# Nanobody designs against a Parcubacteria mannose-6-phosphate isomerase domain protein

The target was a mannose-6-phosphate isomerase type II C-terminal domain-containing protein from the Parcubacteria group.

Target sequence: MSEIKPFQVERPWGNFRQFNLNSLVTVKIVTIKKNEELSLQSHAKRAEFWKVMEGSGIIEIGNEKYNAQIGDEYNVSVGAKHRATAGPSGLTFLEIDTGNFEENDEVRYEDKYGRA

Starting nanobody, numbered sequentially rather than by an antibody scheme: QVKLEESGGGSVQAGGSLRLSCAASGHISSNYMMGWFRQVPGKEREGVARIWATDGSTWYADSVRDRFTISQDNAKNTVYLQMNSLKLEDTAIYYCTLWDLGDGSGQKVLEVWGQGTQVTVSS

Folding the sequences together gives this model.
Amino acid sequence: MSEIKPFQVERPWGNFRQFNLNSLVTVKIVTIKKNEELSLQSHAKRAEFWKVMEGSGIIEIGNEKYNAQIGDEYNVSVGAKHRATAGPSGLTFLEIDTGNFEENDEVRYEDKYGRA
Amino acid sequence: QVKLEESGGGSVQAGGSLRLSCAASGHISSNYMMGWFRQVPGKEREGVARIWATDGSTWYADSVRDRFTISQDNAKNTVYLQMNSLKLEDTAIYYCTLWDLGDGSGQKVLEVWGQGTQVTVSS
Repeated sequence: MSEIKPFQVERPWGNFRQFNLNSLVTVKIVTIKKNEELSLQSHAKRAEFWKVMEGSGIIEIGNEKYNAQIGDEYNVSVGAKHRATAGPSGLTFLEIDTGNFEENDEVRYEDKYGRA
Repeated sequence: QVKLEESGGGSVQAGGSLRLSCAASGHISSNYMMGWFRQVPGKEREGVARIWATDGSTWYADSVRDRFTISQDNAKNTVYLQMNSLKLEDTAIYYCTLWDLGDGSGQKVLEVWGQGTQVTVSS
């Protein structure tokens, strides 16, 4: 499974940063309302790339949590547990998925156990 | 380095109230969140409530919304959990947590857990 590996190309007029070239990806913008969080989850058939666009919060990947600020980037490998928690100003990130996106390809951990 | 001291747990009859306290000591940045998780033996821990030190914004699990209130005293780096209208299903070990995000973009959050305090609700 190819993960997104961005690189920058310099030009006399400036630069561009390339995230994907000629392969199928799913692209989303995810907006989390202030103080809300996504469920802790994993996916069997896709990897995800996240780039924080607005706000701030906590991004959890595997067993680590990160202070997520505008411009920060994260790779979520296939099968990795992940969650995003929005801070008081909300959190918006660009998501680029590689592999097969399926809505039912989701294992939720805390919702499943917290309700039981 | 950072230590959490929990207090206020105990036994109470259903419908009663308890107030948990958690005091943090040690070096903590200005950018942190404190909160409470709970665990029933044999089950996964679940989040209960949290509060951001920066502006006092709160979050509550649906199961405790409108019954529990989290508050803070930033002068003492202390958070409180007021637990009203307690139910049998609120019986658990309650853990204070602190997540120090720090000031650096993308840096790892320093996560600290208390030792837990038992809350037992009886009929």

All structures and outcomes here were predicted rather than measured, and real binding may differ.

## Design 1: M33L + W99L

Relative to the starting nanobody, M33L + W99L strengthened the predicted association with the target. In CDR3, Trp99 had packed against the target's Ile58 and Lys65, which the smaller leucine only grazed. Position 33 in CDR1 brushed Ile58 as either residue. These lighter contacts did not explain the gain, and neither change could be credited alone. This design became the parent.

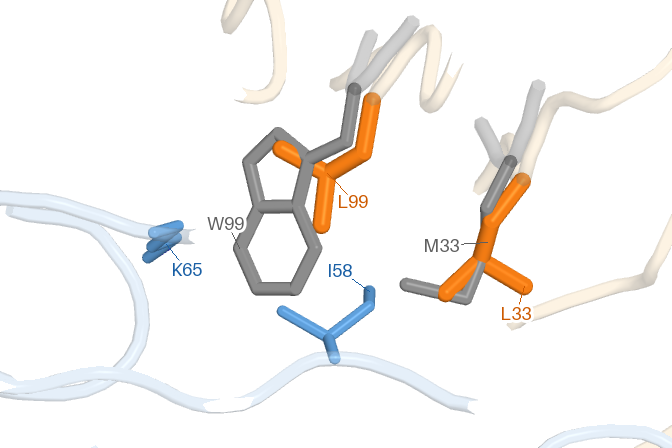
W99L + M33L near the target's Ile58 and Lys65, with old side chains gray, new ones orange and target residues blue. The close-ups each come from a single predicted structure, whose polar contacts are dashed; the description keeps to bonds found in a majority of the models.

## Design 2: L99M + G102L

L99M + G102L seemed to diminish predicted affinity sharply. Met99 packed more fully on the target's Ile58, and the binder's Val109 and Glu111 gained packing, but CDR3 position 102 lost its backbone hydrogen bond to the target's Asn67. Glycine may have allowed a loop shape that leucine could not adopt. The parent was kept.

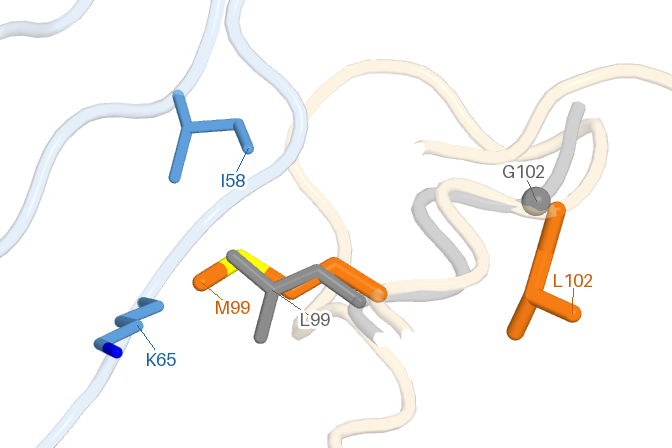
L99M + G102L with the target's Ile58 and Lys65.

## Design 3: L33I + R50Q

The L33I + R50Q variant was predicted to bind less strongly than the parent. Arg50 in CDR2 had formed a salt bridge with the target's Glu37 and a hydrogen bond to the backbone of its Asn35. Neutral glutamine made neither, a plausible cost that new binder packing on the target's Arg115 and Ala116 did not offset. Ile33 still skimmed the target's Ile58, but the binder's Trp52 no longer packed there. Both changes were dropped.

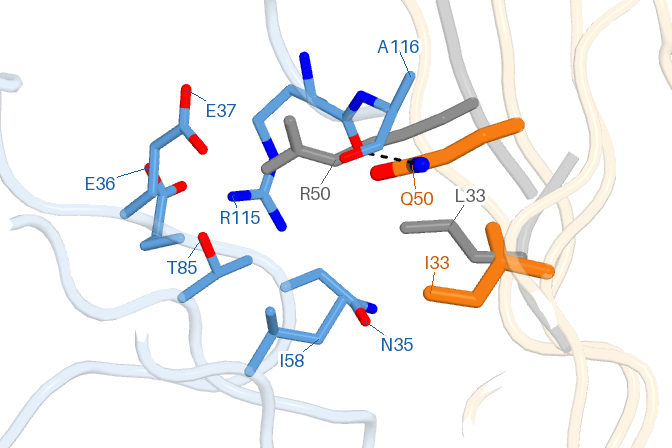
R50Q + L33I with target residues including Asn35, Glu37, Ile58, Arg115 and Ala116.

## Design 4: L99G + V109I

The L99G + V109I variant probably bound far less strongly, according to the prediction. In CDR3, Ile109 kept valine's backbone pairing with the target's Lys65 and extended its packing from Lys65 and Tyr66 to Ile58 and Asn67. Gly99 made no lasting contact. Removing that side chain may have left the loop unsupported, or the larger isoleucine may have crowded it. The parent stayed.

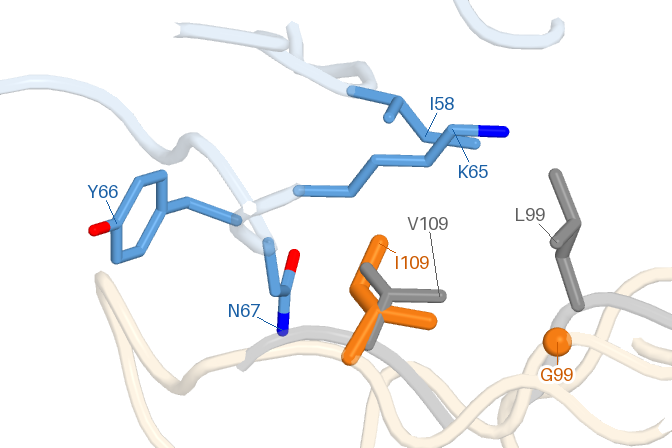
V109I + L99G with the target's Ile58, Lys65, Tyr66 and Asn67.

## Design 5: R50K + L101Y + Q107N + E111W

Applied to the parent, R50K + L101Y + Q107N + E111W was predicted to be highly detrimental to binding. No reliable binding arrangement emerged, so the new contacts were unknown. In the parent, Arg50 and Glu111 formed salt bridges with the target's Glu37 and Lys65, Leu101 packed on its Ile58 and Asn67, and Gln107 paired with its Asn67 backbone. Tryptophan could not replace glutamate's charge, but any of the changes might have contributed. None was retained.

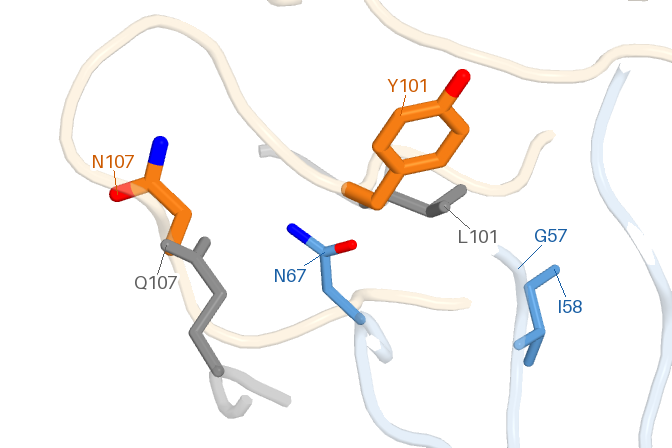
Q107N + L101Y, laid onto the parent's pose, with the target's Gly57, Ile58 and Asn67.

## Design 6: L33I + L99V

Relative to the parent, L33I + L99V greatly weakened the modelled association. Both new residues lightly touched the target's Ile58, but position 99 no longer reached its Lys65. The binder's Val109 gained packing on the target's Asn67, while Trp52 lost its packing on Ile58. That loss also accompanied L33I in design 3, suggesting that isoleucine's branching near the backbone disturbed the tryptophan. The parent was unchanged.

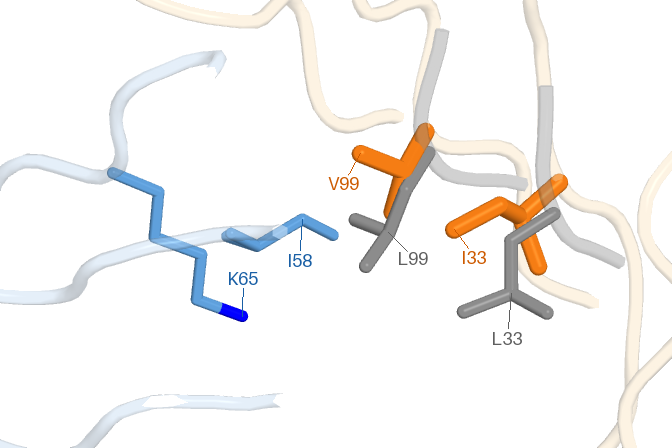
L99V + L33I with the target's Ile58 and Lys65.

## Design 7: L99M + L101D

L99M + L101D appeared to reduce predicted affinity steeply, and the binder could not be placed with confidence. Leu99 had only grazed the target, whereas Leu101 had covered the target's Ile58 and Asn67. A charged aspartate would be a poor partner for nonpolar Ile58, although Met99 could also have contributed. Neither change was kept.

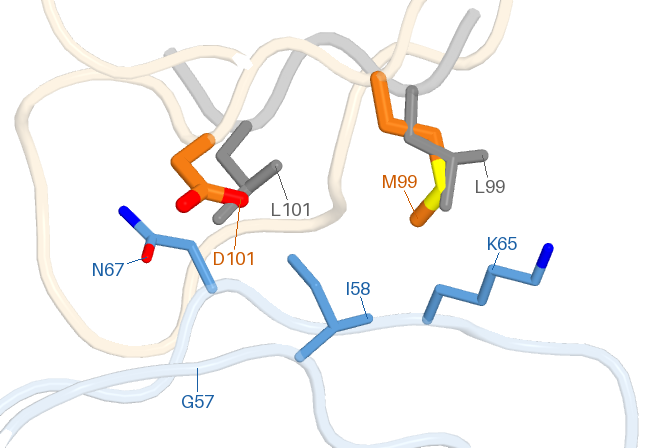
L101D + L99M with the target's Gly57, Ile58, Lys65 and Asn67.

## Design 8: L33Y + Q107R

The L33Y + Q107R variant was expected to bind much less strongly than the parent. Tyr33 packed against the target's Ile58, which leucine had merely brushed, and Arg107 in CDR3 preserved the backbone pairing with the target's Asn67. The contacts offered no explanation for the drop, and the design was set aside.

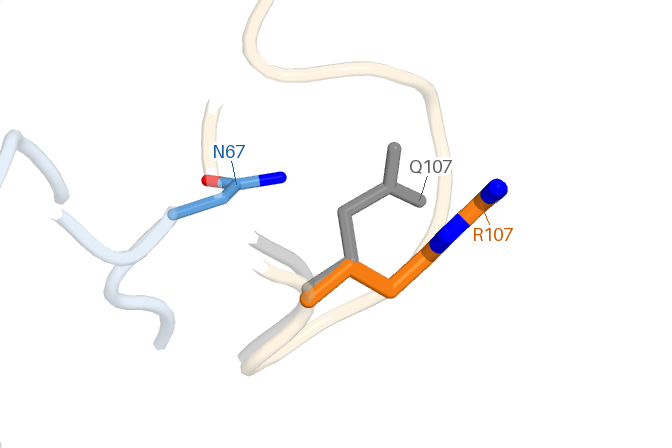
Q107R beside the target's Asn67.

## Design 9: A53S + T58A + W59Q + G104R

The A53S + T58A + W59Q + G104R variant probably bound more strongly, by prediction. In CDR2, Trp59 had only skimmed the target's Asn35 and Glu36 in the parent, whereas Gln59 packed on Asn35. A flexible amide may have suited that polar loop better than a bulky ring. Position 53 had no steady contact before or after, and position 58 gave up a faint one with Asn35.

In CDR3, Arg104 kept glycine's backbone hydrogen bond to the target's Asn67. The binder's Arg50 lost its bond to the Asn35 backbone but retained its salt bridge. No change could be singled out, and all four passed into the new parent.

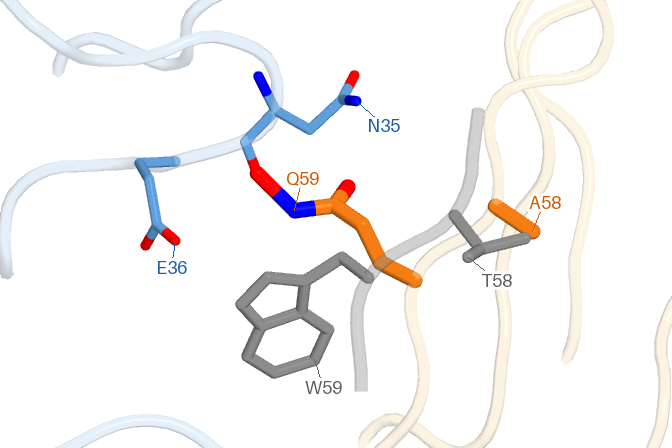
W59Q + T58A with the target's Asn35 and Glu36.

## Design 10: S57L + Q107N

S57L + Q107N was predicted to be strongly detrimental to binding. Leu57 widened a CDR2 contact with the target's Pro88 to include Lys34 and Asn35, and Asn107 still paired with the target's Asn67 backbone. However, the binder's Gly102 and Arg104 lost their hydrogen bonds to Asn67, its Ser105 stopped packing on the target's Gln69, and its Glu44 approached the target's like-charged Glu110. These costs apparently outweighed the added contacts, and the parent remained.

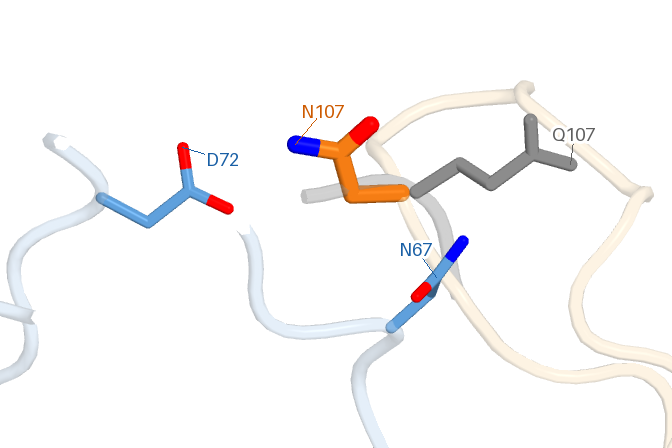
Q107N with the target's Asn67 and Asp72.

## Design 11: S105G + G106P

Compared with the parent, S105G + G106P markedly weakened the computed association. In CDR3, Ser105 had packed on the target's Gln69 and hydrogen-bonded to its Asp72, while the Gly106 backbone bonded to Asn67 and Asp72. Gly105 lacked the hydroxyl and Pro106 the backbone NH, and these bonds disappeared, probably accounting for much of the drop. Proline merely rested on Asp72, and the binder's Gly102 also lost its bond to Asn67. Both changes were discarded.

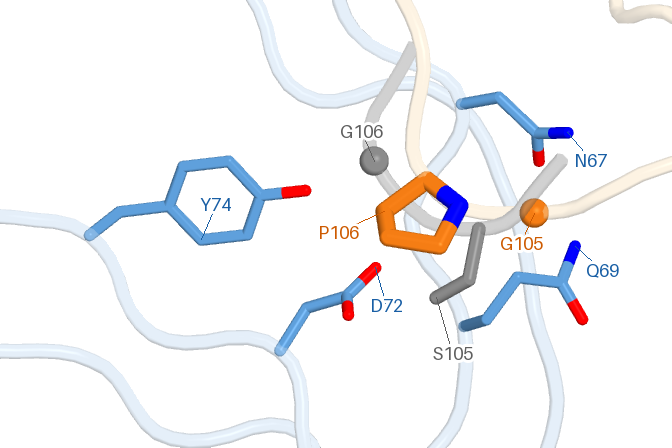
G106P + S105G with the target's Asn67, Gln69, Asp72 and Tyr74.

## Design 12: N31D + R50F

N31D + R50F seemed to diminish predicted affinity. Neither new residue held a steady contact. Asn31 in CDR1 had only brushed the target's Asn67 and Gln69, so losing the salt bridge from Arg50 to the target's Glu37 was the likelier cause, echoing design 3. The binder's Ser57 and Gly102 also lost their contacts with the target's Pro88 and Asn67, respectively. The parent was kept.

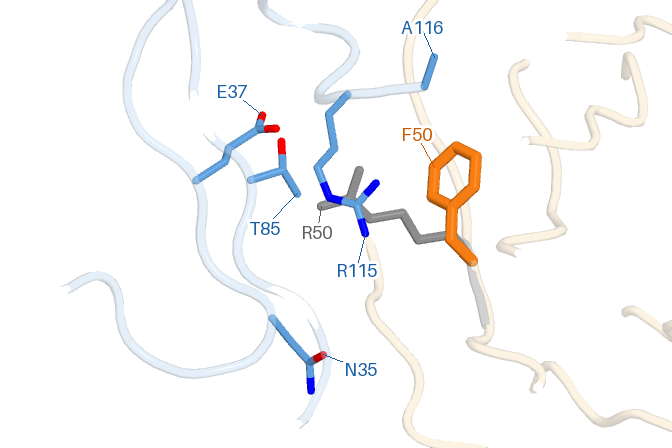
R50F with target residues including Asn35, Glu37 and Thr85.

## Design 13: S105Q + V109Y

The S105Q + V109Y variant was predicted to bind far less strongly than the parent, with no dependable docking position. Ser105 had bonded to the target's Asp72, and Val109 had lain against its Lys65 and Tyr66 while pairing with the Lys65 backbone. Either larger side chain might have pushed CDR3 off that strand. Neither was carried forward.

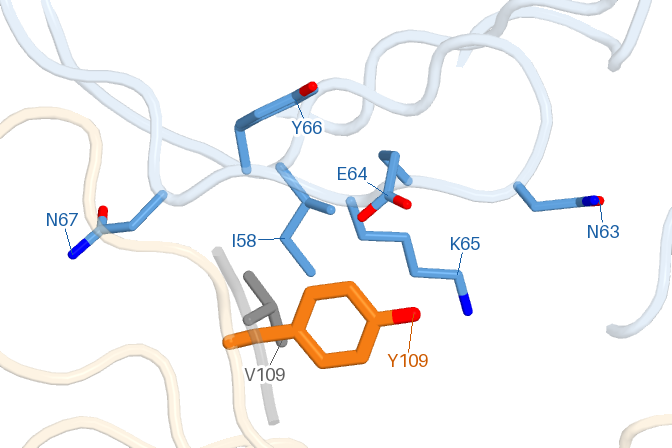
V109Y with target residues including Ile58, Lys65, Tyr66 and Asn67.

## Design 14: L99Y + G102D + D103E + Q107L

The L99Y + G102D + D103E + Q107L variant probably bound much less strongly, and the prediction left its placement uncertain. In the parent, Gly102 and Gln107 made backbone hydrogen bonds with the target's Asn67, while Leu99 and Asp103 made only glancing contacts. Replacing Gly102 may have distorted CDR3, as suspected in design 2, but the effects could not be separated. The parent stayed.

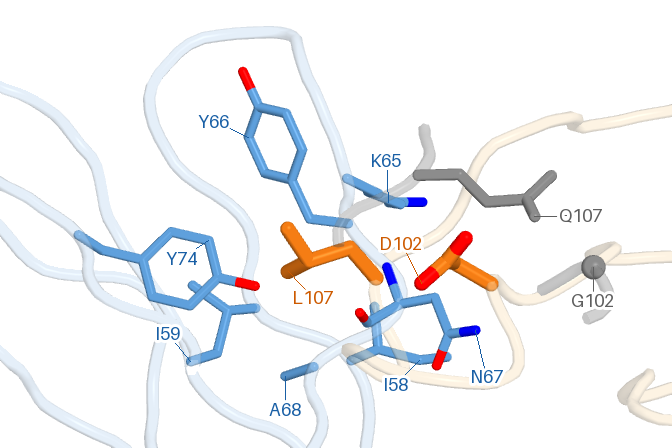
Q107L + G102D, laid onto the parent's pose, with target residues including Lys65, Tyr66, Asn67 and Tyr74.

## Design 15: T54I + D55S + S57A + L101F

Applied to the parent, T54I + D55S + S57A + L101F was predicted to harm binding severely. No trustworthy complex emerged. In CDR2, Asp55 and Ser57 had packed on the target's Pro88, with Thr54 just touching it. Reshaping that patch could have been costly, as could putting a rigid ring where Leu101 had fitted against the target's Ile58 and Asn67. The changes were dropped.

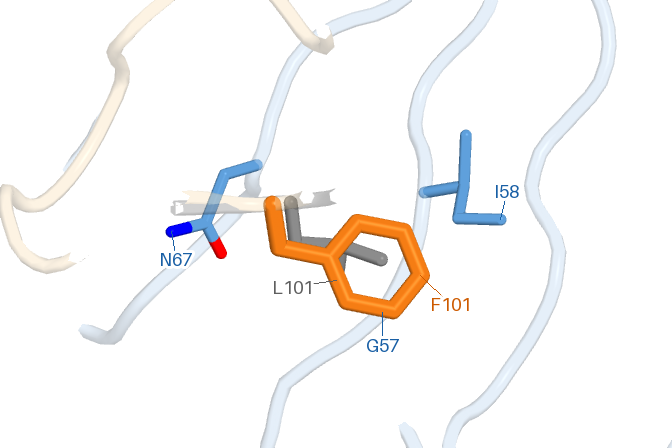
L101F with the target's Gly57, Ile58 and Asn67.

## Design 16: N31Q + S57T + L99F + G106K

Relative to the parent, N31Q + S57T + L99F + G106K weakened the predicted association. Lys106 kept the backbone pairing with the target's Asn67, packed on Asp72 and Tyr74, and bonded to the Glu73 backbone, but lost glycine's hydrogen bond to Asp72. Thr57 packed on the target's Asn35 instead of Pro88, Phe99 leaned on its Lys65, and Gln31 grazed its Asn67. The lost Asp72 bond and Pro88 packing may have outweighed the additions. The parent remained.

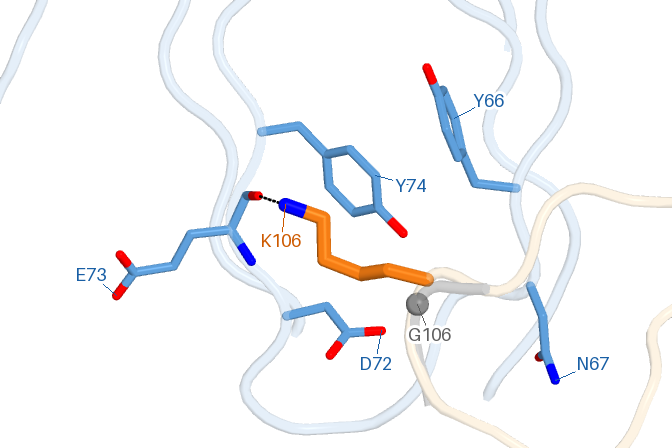
G106K with the target's Tyr66, Asn67, Asp72, Glu73 and Tyr74.

## Design 17: S57G + S105D

S57G + S105D appeared to lower predicted affinity. Asp105 still packed on the target's Gln69, but replaced serine's hydrogen bond to the target's Asp72 with a probably repulsive meeting of negative charges. Gly57 lost the packing on the target's Pro88, and the binder's Glu44 again neared the target's Glu110. Neither change was retained.

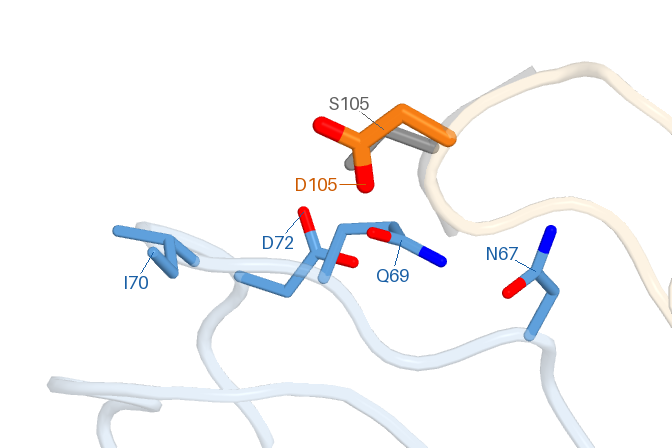
S105D with the target's Asn67, Gln69, Ile70 and Asp72.

## Design 18: Q59R + L101I + G102Y + G106A

The Q59R + L101I + G102Y + G106A variant was expected to bind far less strongly than the parent, and its position on the target was unresolved. Gln59 had packed on the target's Asn35, and the other three residues had made backbone hydrogen bonds with its Asn67. Replacing both glycines and altering the branching at position 101 may have prevented CDR3 from taking that shape. The parent was kept.

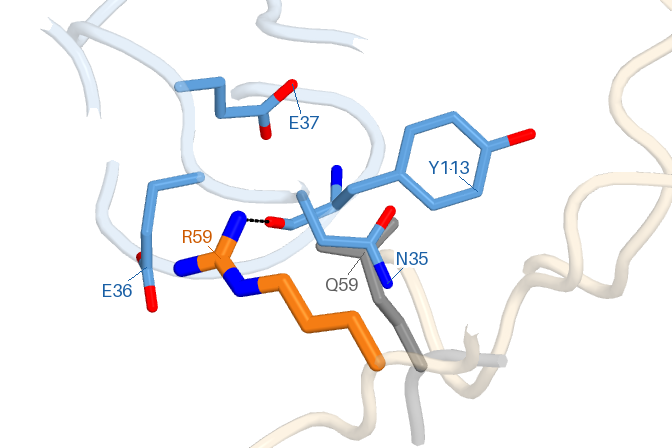
Q59R with the target's Asn35, Glu36, Glu37 and Tyr113.

## Best design and what the predictions favored

Design 9 was the best overall, carrying M33L + A53S + T58A + W59Q + W99L + G104R. It was predicted to bind far better than the starting nanobody, with moderate confidence in the interface.

Final sequence: QVKLEESGGGSVQAGGSLRLSCAASGHISSNYLMGWFRQVPGKEREGVARIWSTDGSAQYADSVRDRFTISQDNAKNTVYLQMNSLKLEDTAIYYCTLLDLGDRSGQKVLEVWGQGTQVTVSS

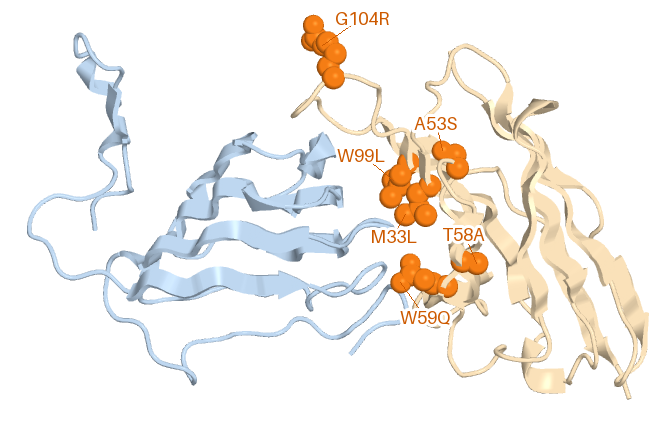
The final complex, with the target pale blue, the binder pale orange and side chains that differ from the start as orange spheres.

The predictions favored a CDR3 lying along the target's strand from Glu64 to Asn67. The binder's residues 101, 102, 104, 106 and 107 made backbone hydrogen bonds to Asn67, and Val109 paired with Lys65. Glycines at 102 and 106, leucine at 101 against the target's Ile58, and compact valine at 109 appeared to suit this shape. The hydroxyl of Ser105 matched the target's Asp72, while Lys108 and Glu111 complemented its Glu64 and Lys65.

In CDR2, the favored arrangement had positively charged Arg50 at the target's Glu37, and Trp52 bonding to Asn35 while covering Ile58, Gly87 and Pro88. The binder's small Asp55 and Ser57 sat on Pro88 and its polar Gln59 on Asn35, while framework Phe37 packed on the target's Tyr113. Leucines at binder positions 33 and 99 fared best despite their light contacts.

The predictions disfavored designs that removed the charge at 50, placed an acid beside the target's Asp72, or replaced Leu101, Gly102 or Gly106. Extra packing often accompanied weaker predicted binding. Because every design combined changes, these preferences remained inferences about individual positions.